The target is a glyoxalase/fosfomycin resistance/dioxygenase domain-containing protein from Flavobacteriaceae, possibly a single domain of it. The binding site combines helical surface with neighboring loops and a short stretch of strand.

Target sequence: MEAKFHLSLPCKDLNLTRSFYMDDLGLPIGRSTDSWMDVNLFGNQITFICNGRYNFDCREYKLDKHILPAFHFGVIIYQKDWDGLYNKMRKDPNLEVTMVVNFMQNKTGEHHSFFIKDPNGYTLEFKTFTDQNEIFNKGK

Starting design, a 63-residue minibinder: SLREEMDGVVREAAALAARLPPEERVPFLKRVMYALYRASNPDNPTHLEAARQIYKIIEAYQQ

The two are predicted to dock like this:
Amino acid sequence: MEAKFHLSLPCKDLNLTRSFYMDDLGLPIGRSTDSWMDVNLFGNQITFICNGRYNFDCREYKLDKHILPAFHFGVIIYQKDWDGLYNKMRKDPNLEVTMVVNFMQNKTGEHHSFFIKDPNGYTLEFKTFTDQNEIFNKGK
Amino acid sequence: SLREEMDGVVREAAALAARLPPEERVPFLKRVMYALYRASNPDNPTHLEAARQIYKIIEAYQQ
Repeated sequence: MEAKFHLSLPCKDLNLTRSFYMDDLGLPIGRSTDSWMDVNLFGNQITFICNGRYNFDCREYKLDKHILPAFHFGVIIYQKDWDGLYNKMRKDPNLEVTMVVNFMQNKTGEHHSFFIKDPNGYTLEFKTFTDQNEIFNKGK
Repeated sequence: SLREEMDGVVREAAALAARLPPEERVPFLKRVMYALYRASNPDNPTHLEAARQIYKIIEAYQQ
């Protein structure tokens, strides 16, 4: 069975959220109404809903030497696409790359991630594995 | 009032942007807009309204 990932998240304002995901990140927008829209995140459907009160608070946790929000989302992409995306985003004055990390360096499951923060307070992670066959591999 | 302060912030941001090189205006205004947006919540909707005003200024530069 093949499936696409879907995530629904609240936002404060649809137009300003669209400005970030479409204009700043360059992602396609799918269906849209006055109160919600679909963002095409590398083939995955992220729906933002603007309806009623919104306030986001997320606790952080430590992973190795780094502090991350407990909630974050993103994609795993191939290295060539990751390199291009990272170089584009870190040079964009409208985007904040909050962290760039190499996890499990020189070990099974080695991957690189960079993180950006959206205007709603959500953190996105763009991840690439040195060996894509190790995405679900148990480390040794 | 908070409304008067936010109206002032929008006016100052617009004035500062106009003095920047053309290619720096929209990036500067977006940083102000997202800062106001991030500061907003249901109890202080005036920050969100100010962010929306900055958004319209950005649209004018991009038309």

The binder approaches with its second and third helices and the loop between them, and all mutations are in the binder. Every structure and every effect on binding here is computed, not measured.

When Tyr34→Leu and Pro42→Asn are modeled together, the complex is predicted to be strongly destabilized. In helix 2, Tyr34 hydrogen-bonds to target Ser19, Asp24 and the Phe20 backbone and rests against Phe20 and Pro119. Leucine, with no ring or hydroxyl, keeps only Pro119. New hydrogen bonds from the loop's Asn42 to target Tyr54 and Asn55 apparently do not compensate, though neither mutation is tested alone.

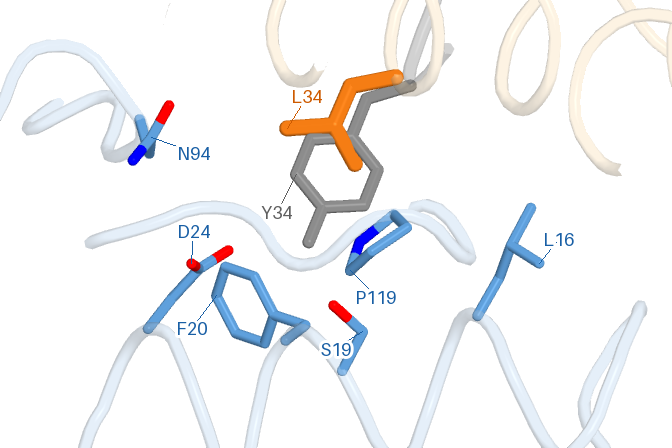
Tyr34→Leu near target Ser19, Phe20, Asp24 and Pro119, with the old side chain gray, the new one orange and target residues blue. In every panel, a dashed line is a polar contact in that particular model; the description keeps to bonds found in a majority of the models.

In the Arg31→Gln, Met33→Leu mutant, the predicted interaction with the target is weakened. These helix 2 positions change little: residue 31 still only grazes the target near Pro93, and residue 33 still lies against target Leu16. Binder Tyr34 loses its hydrogen bond to target Ser19, which may contribute.

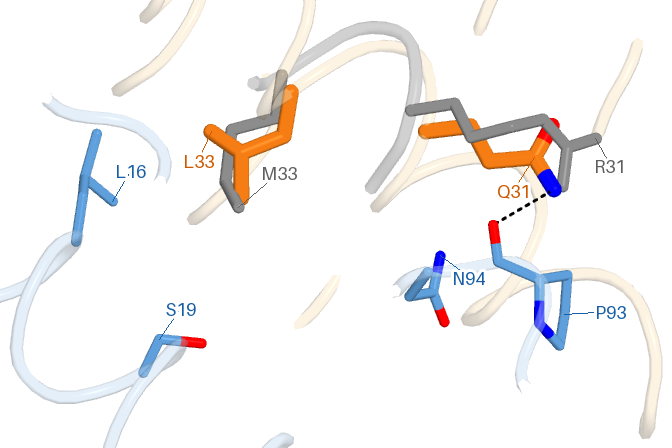
Arg31→Gln and Met33→Leu with target Leu16, Ser19, Pro93 and Asn94.

Arg31→Pro with Ala51→Met — predicted call: worse. The longer Met51 reaches from helix 3 to target Asp13 and Leu16, but Pro31 makes no lasting contact. Binder Tyr34 and Arg38 both lose hydrogen bonds to the target, perhaps because proline distorts their helix or methionine crowds the interface.

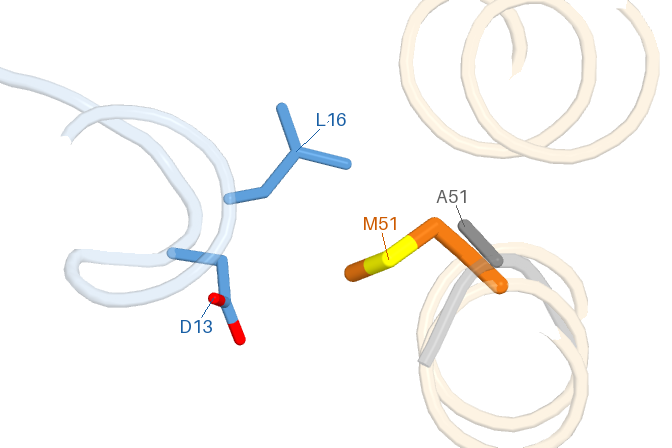
Ala51→Met beside target Asp13 and Leu16.

Modeling Val26→Thr and Leu48→Trp gives a complex predicted to be much less stable, with no reliable binding pose. Val26 in helix 2 has no persistent target contact, and Leu48 in helix 3 only brushes target Lys12 and Asp13. Tryptophan may be too bulky there, or the polar threonine may unsettle the binder's fold.

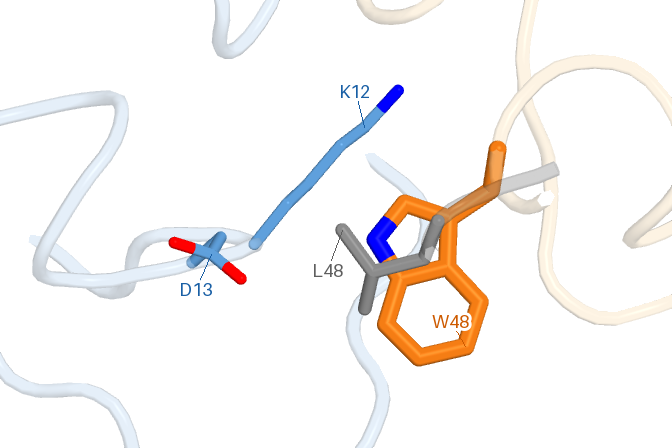
Leu48→Trp beside target Lys12 and Asp13.

In the Ser40→Ala, Arg52→Ser mutant, predicted binding is greatly weakened, and the binder cannot be placed with confidence. Ser40 in the loop bonds to target Lys12 through its backbone, which alanine could in principle also do. Serine, however, cannot replace the salt bridge from Arg52 in helix 3 to target Asp13, making that the likelier cause.

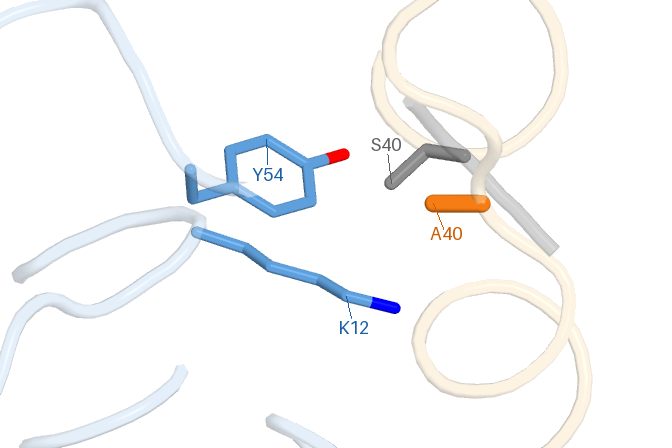
Ser40→Ala with target Lys12 and Tyr54.

Tyr34→Ile with Tyr37→Gln — predicted call: worse. Ile34 touches target Asn94 and Pro119 but makes none of the tyrosine's hydrogen bonds. In the same helix, Tyr37 fits among target Lys12, Asp13, Leu16, Pro119 and Asn120 and hydrogen-bonds to Thr17 and Asn120. Gln37 keeps much of this, though not Asp13, so suspicion falls more on position 34.

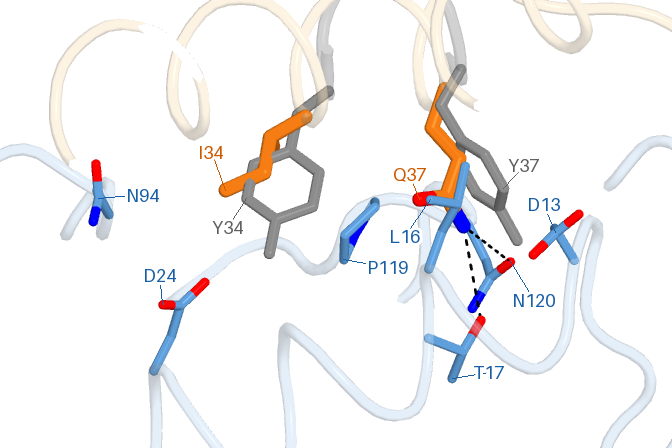
Tyr34→Ile and Tyr37→Gln with target Asp13, Leu16, Thr17, Asp24, Pro119 and Asn120.

When Asn41→Asp is modeled, the complex is predicted to be essentially unaffected, and the starting design remains the running best. This loop residue only skims target Tyr54 and Asn55, and aspartate has no steady partner, so there seems little to gain or lose.

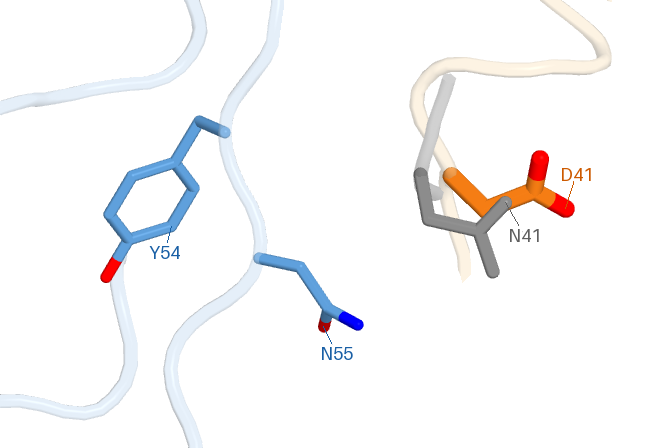
Asn41→Asp near target Tyr54 and Asn55.

In the Arg52→Val mutant, the predicted interaction is severely weakened, and no dependable pose emerges. Short, uncharged valine cannot form the salt bridge with target Asp13. As the only mutation, it shows that the prediction depends heavily on position 52.

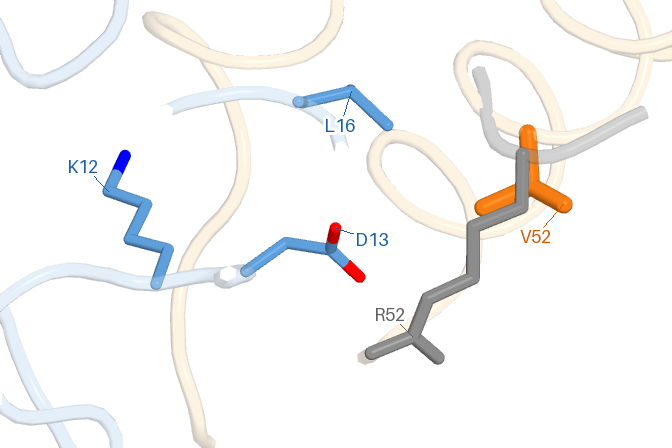
Arg52→Val with target Lys12, Asp13 and Leu16.

Pro27→Arg with Arg31→Gly — predicted call: better. Both original helix 2 residues make only glancing contact with the target. Arg27 now lies against target Pro93, and the backbones of Arg27 and Gly31 hydrogen-bond to target Asn94. Glycine may allow a closer approach than glutamine or proline, but the credit belongs to the pair. Both mutations are carried into the new running best.

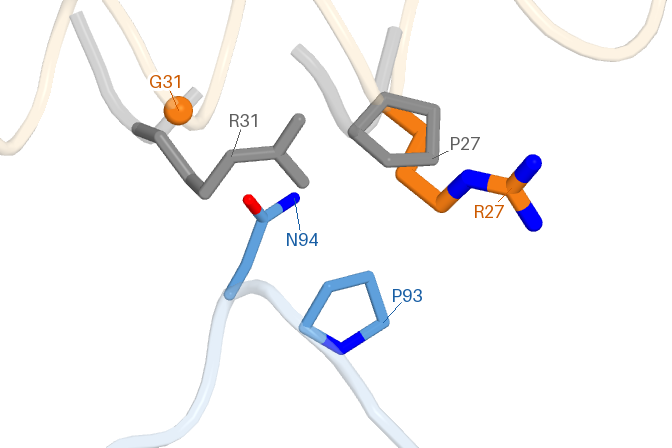
Pro27→Arg and Arg31→Gly facing target Pro93 and Asn94.

With Lys30→Glu and Asp43→Ile modeled on that design, the complex is predicted to be heavily destabilized and its pose is uncertain. Lys30 in helix 2 bonds to target Ser19 and pairs with Asp24, which would be expected to repel glutamate. Isoleucine also removes the loop's salt bridge to target Arg53, so the two effects cannot be separated.

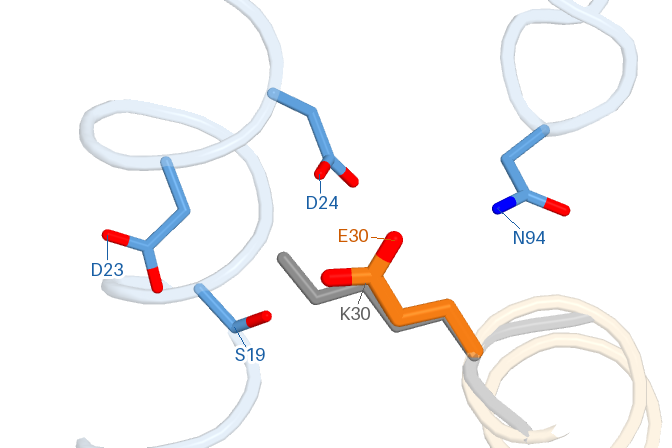
Lys30→Glu laid onto the earlier design's pose, with target Ser19, Asp23, Asp24 and Asn94.

In the Tyr34→Val, Tyr37→Gln mutant, the predicted interaction is far weaker, with no trustworthy pose. Valine can neither hydrogen-bond to target Ser19 and Asp24 nor cover the surface from Phe20 to Pro119. This again suggests a need for Tyr34, although Gln37 may share responsibility.

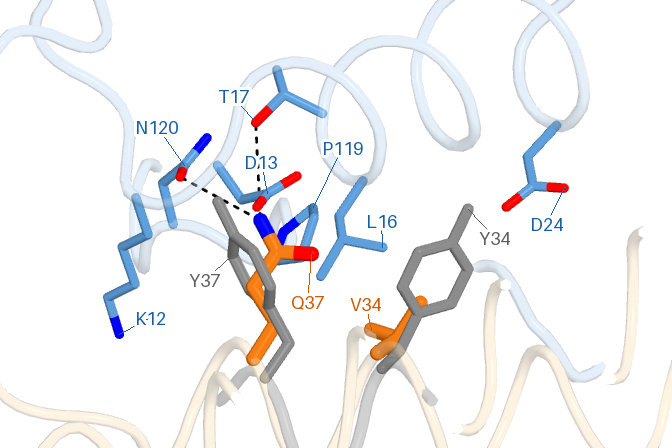
Tyr34→Val and Tyr37→Gln with target Lys12, Asp13, Leu16, Asp24 and Pro119.

Met33→Leu with Tyr37→Asp — predicted call: far worse. No convincing pose is found. Aspartate would put a negative charge near target Asp13 and the nonpolar Leu16 and Pro119, plausibly a poor match. Leu33 also appeared in an earlier unfavorable pair, so it may contribute.

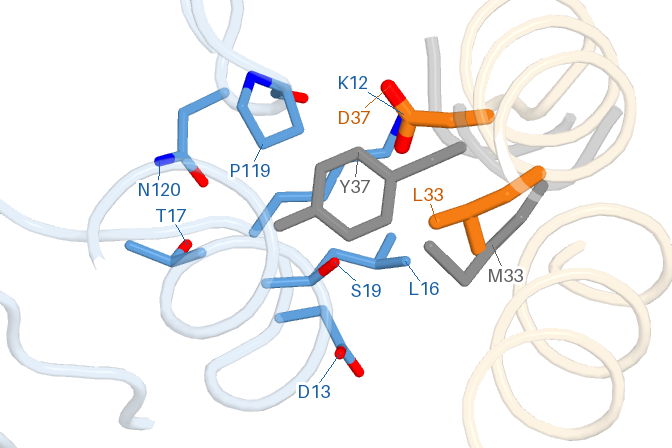
Met33→Leu and Tyr37→Asp with target Lys12, Asp13, Leu16 and Pro119.

When Arg52→Asn is modeled, the complex is predicted to be strongly destabilized. Asparagine still hydrogen-bonds to target Asp13, but the salt bridge is gone. Together with serine and valine, this suggests that polarity is not enough and that the position needs arginine's charge and reach.

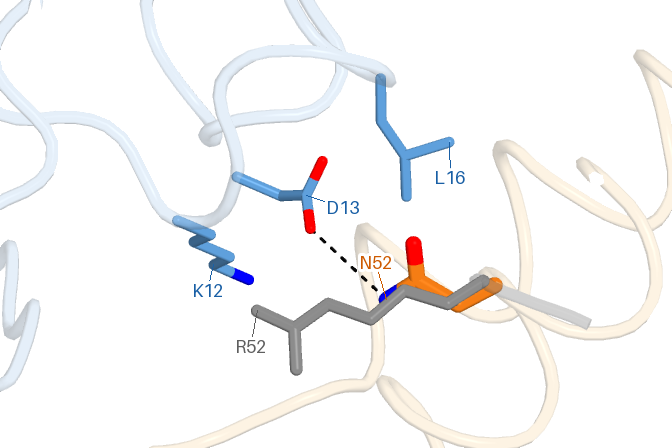
Arg52→Asn with target Lys12, Asp13 and Leu16.

In the Tyr37→Ala mutant, the predicted interaction is greatly strengthened. Alanine gives up most of the tyrosine's contacts, keeping the backbone hydrogen bond to target Lys12 and contact with Pro119. Its neighbors gain: binder Arg38 forms a salt bridge with target Glu96 and lies along Lys117, while binder Tyr34 settles against target Ser19. A small, nonpolar side chain may let helix 2 seat better, without the polar burden of glutamine or aspartate. Ala37 joins Arg27 and Gly31 in the running best.

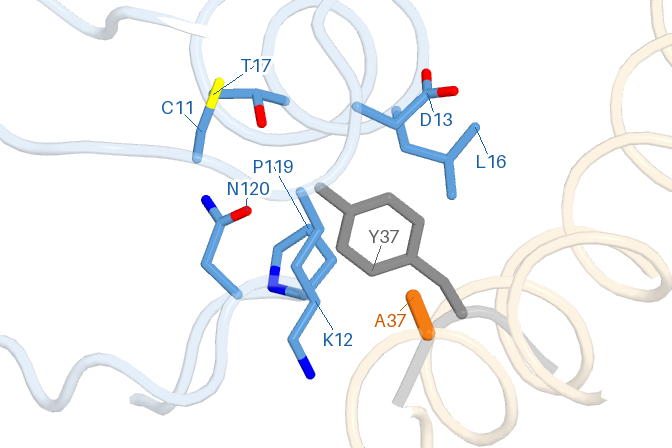
Tyr37→Ala with target Lys12, Asp13, Leu16, Thr17, Pro119 and Asn120.

Leu48→Ile — predicted call: no real difference. Leu48 now rests against target Lys12, while isoleucine lightly touches Lys12, Asp13 and Leu16. A nonpolar residue of the same size appears tolerated, and the running best keeps leucine.

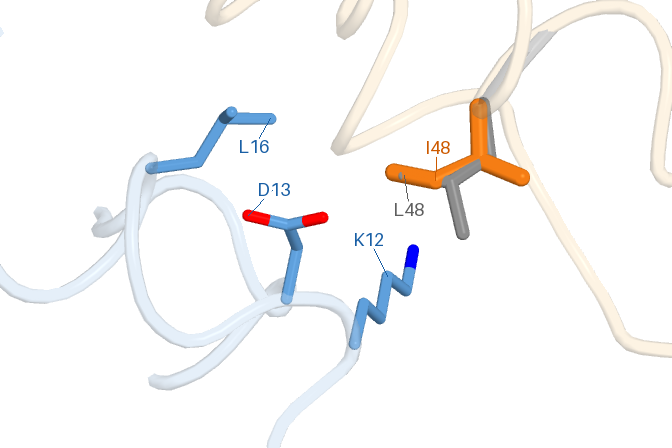
Leu48→Ile with target Lys12, Asp13 and Leu16.

When Asp43→Glu is modeled, the predicted stability of the complex is about unchanged, and the mutation is not kept. Glutamate retains the charge but only grazes target Arg53. That salt bridge therefore seems dispensable, which points toward Lys30→Glu as the larger problem in the earlier charge-changing pair.

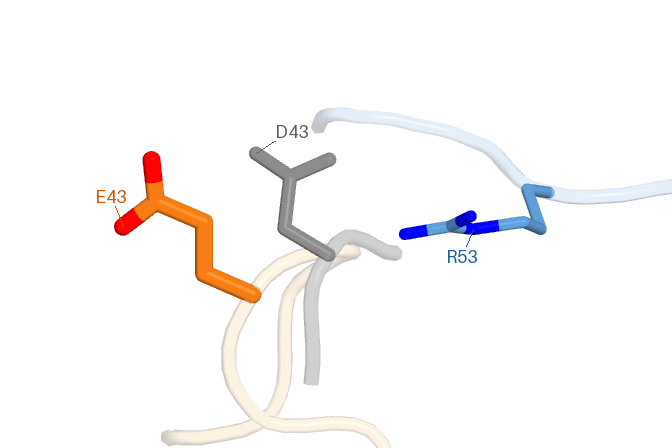
Asp43→Glu beside target Arg53.

The best design overall carries Pro27→Arg, Arg31→Gly and Tyr37→Ala. Its predicted binding is far better than the starting design's, and its interface is modeled with confidence.

Final sequence: SLREEMDGVVREAAALAARLPPEERVRFLKGVMYALARASNPDNPTHLEAARQIYKIIEAYQQ

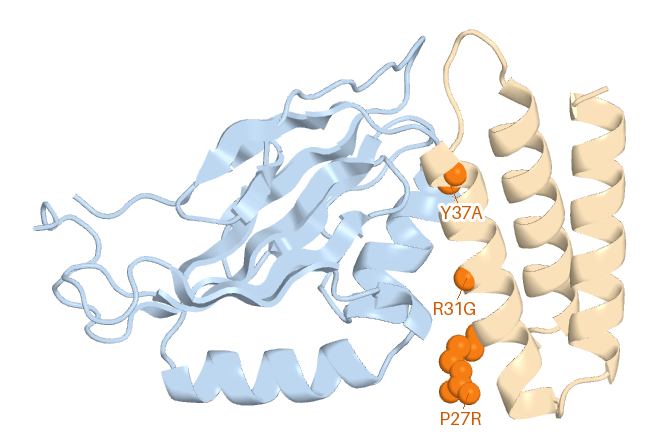
The whole final complex, with the target pale blue, the binder pale orange and side chains that differ from the start as orange spheres.

The predictions favor a binder that meets this target's acidic residues with long, positive side chains. The clearest case is Arg52 against target Asp13, supported by Lys30 against target Asp23 and Asp24 and Arg38 against target Glu96. Position 34 appears to want tyrosine, with its ring against target Phe20 and Pro119 and hydrogen bonds to Ser19 and Asp24, though every replacement came with a second mutation. Position 37 does best with a small alanine, despite tyrosine's richer contacts, and Arg27 with Gly31 suits target Pro93 and Asn94. Binder Met33 and Tyr55 cover target Leu16, while positions 41, 43 and 48 accept conservative changes.

The predictions argue most firmly against short, neutral residues at binder position 52. On the evidence of paired mutations, they also discourage aliphatic residues at 34, negative charge at 30 or 37, proline at 31 and tryptophan at 48.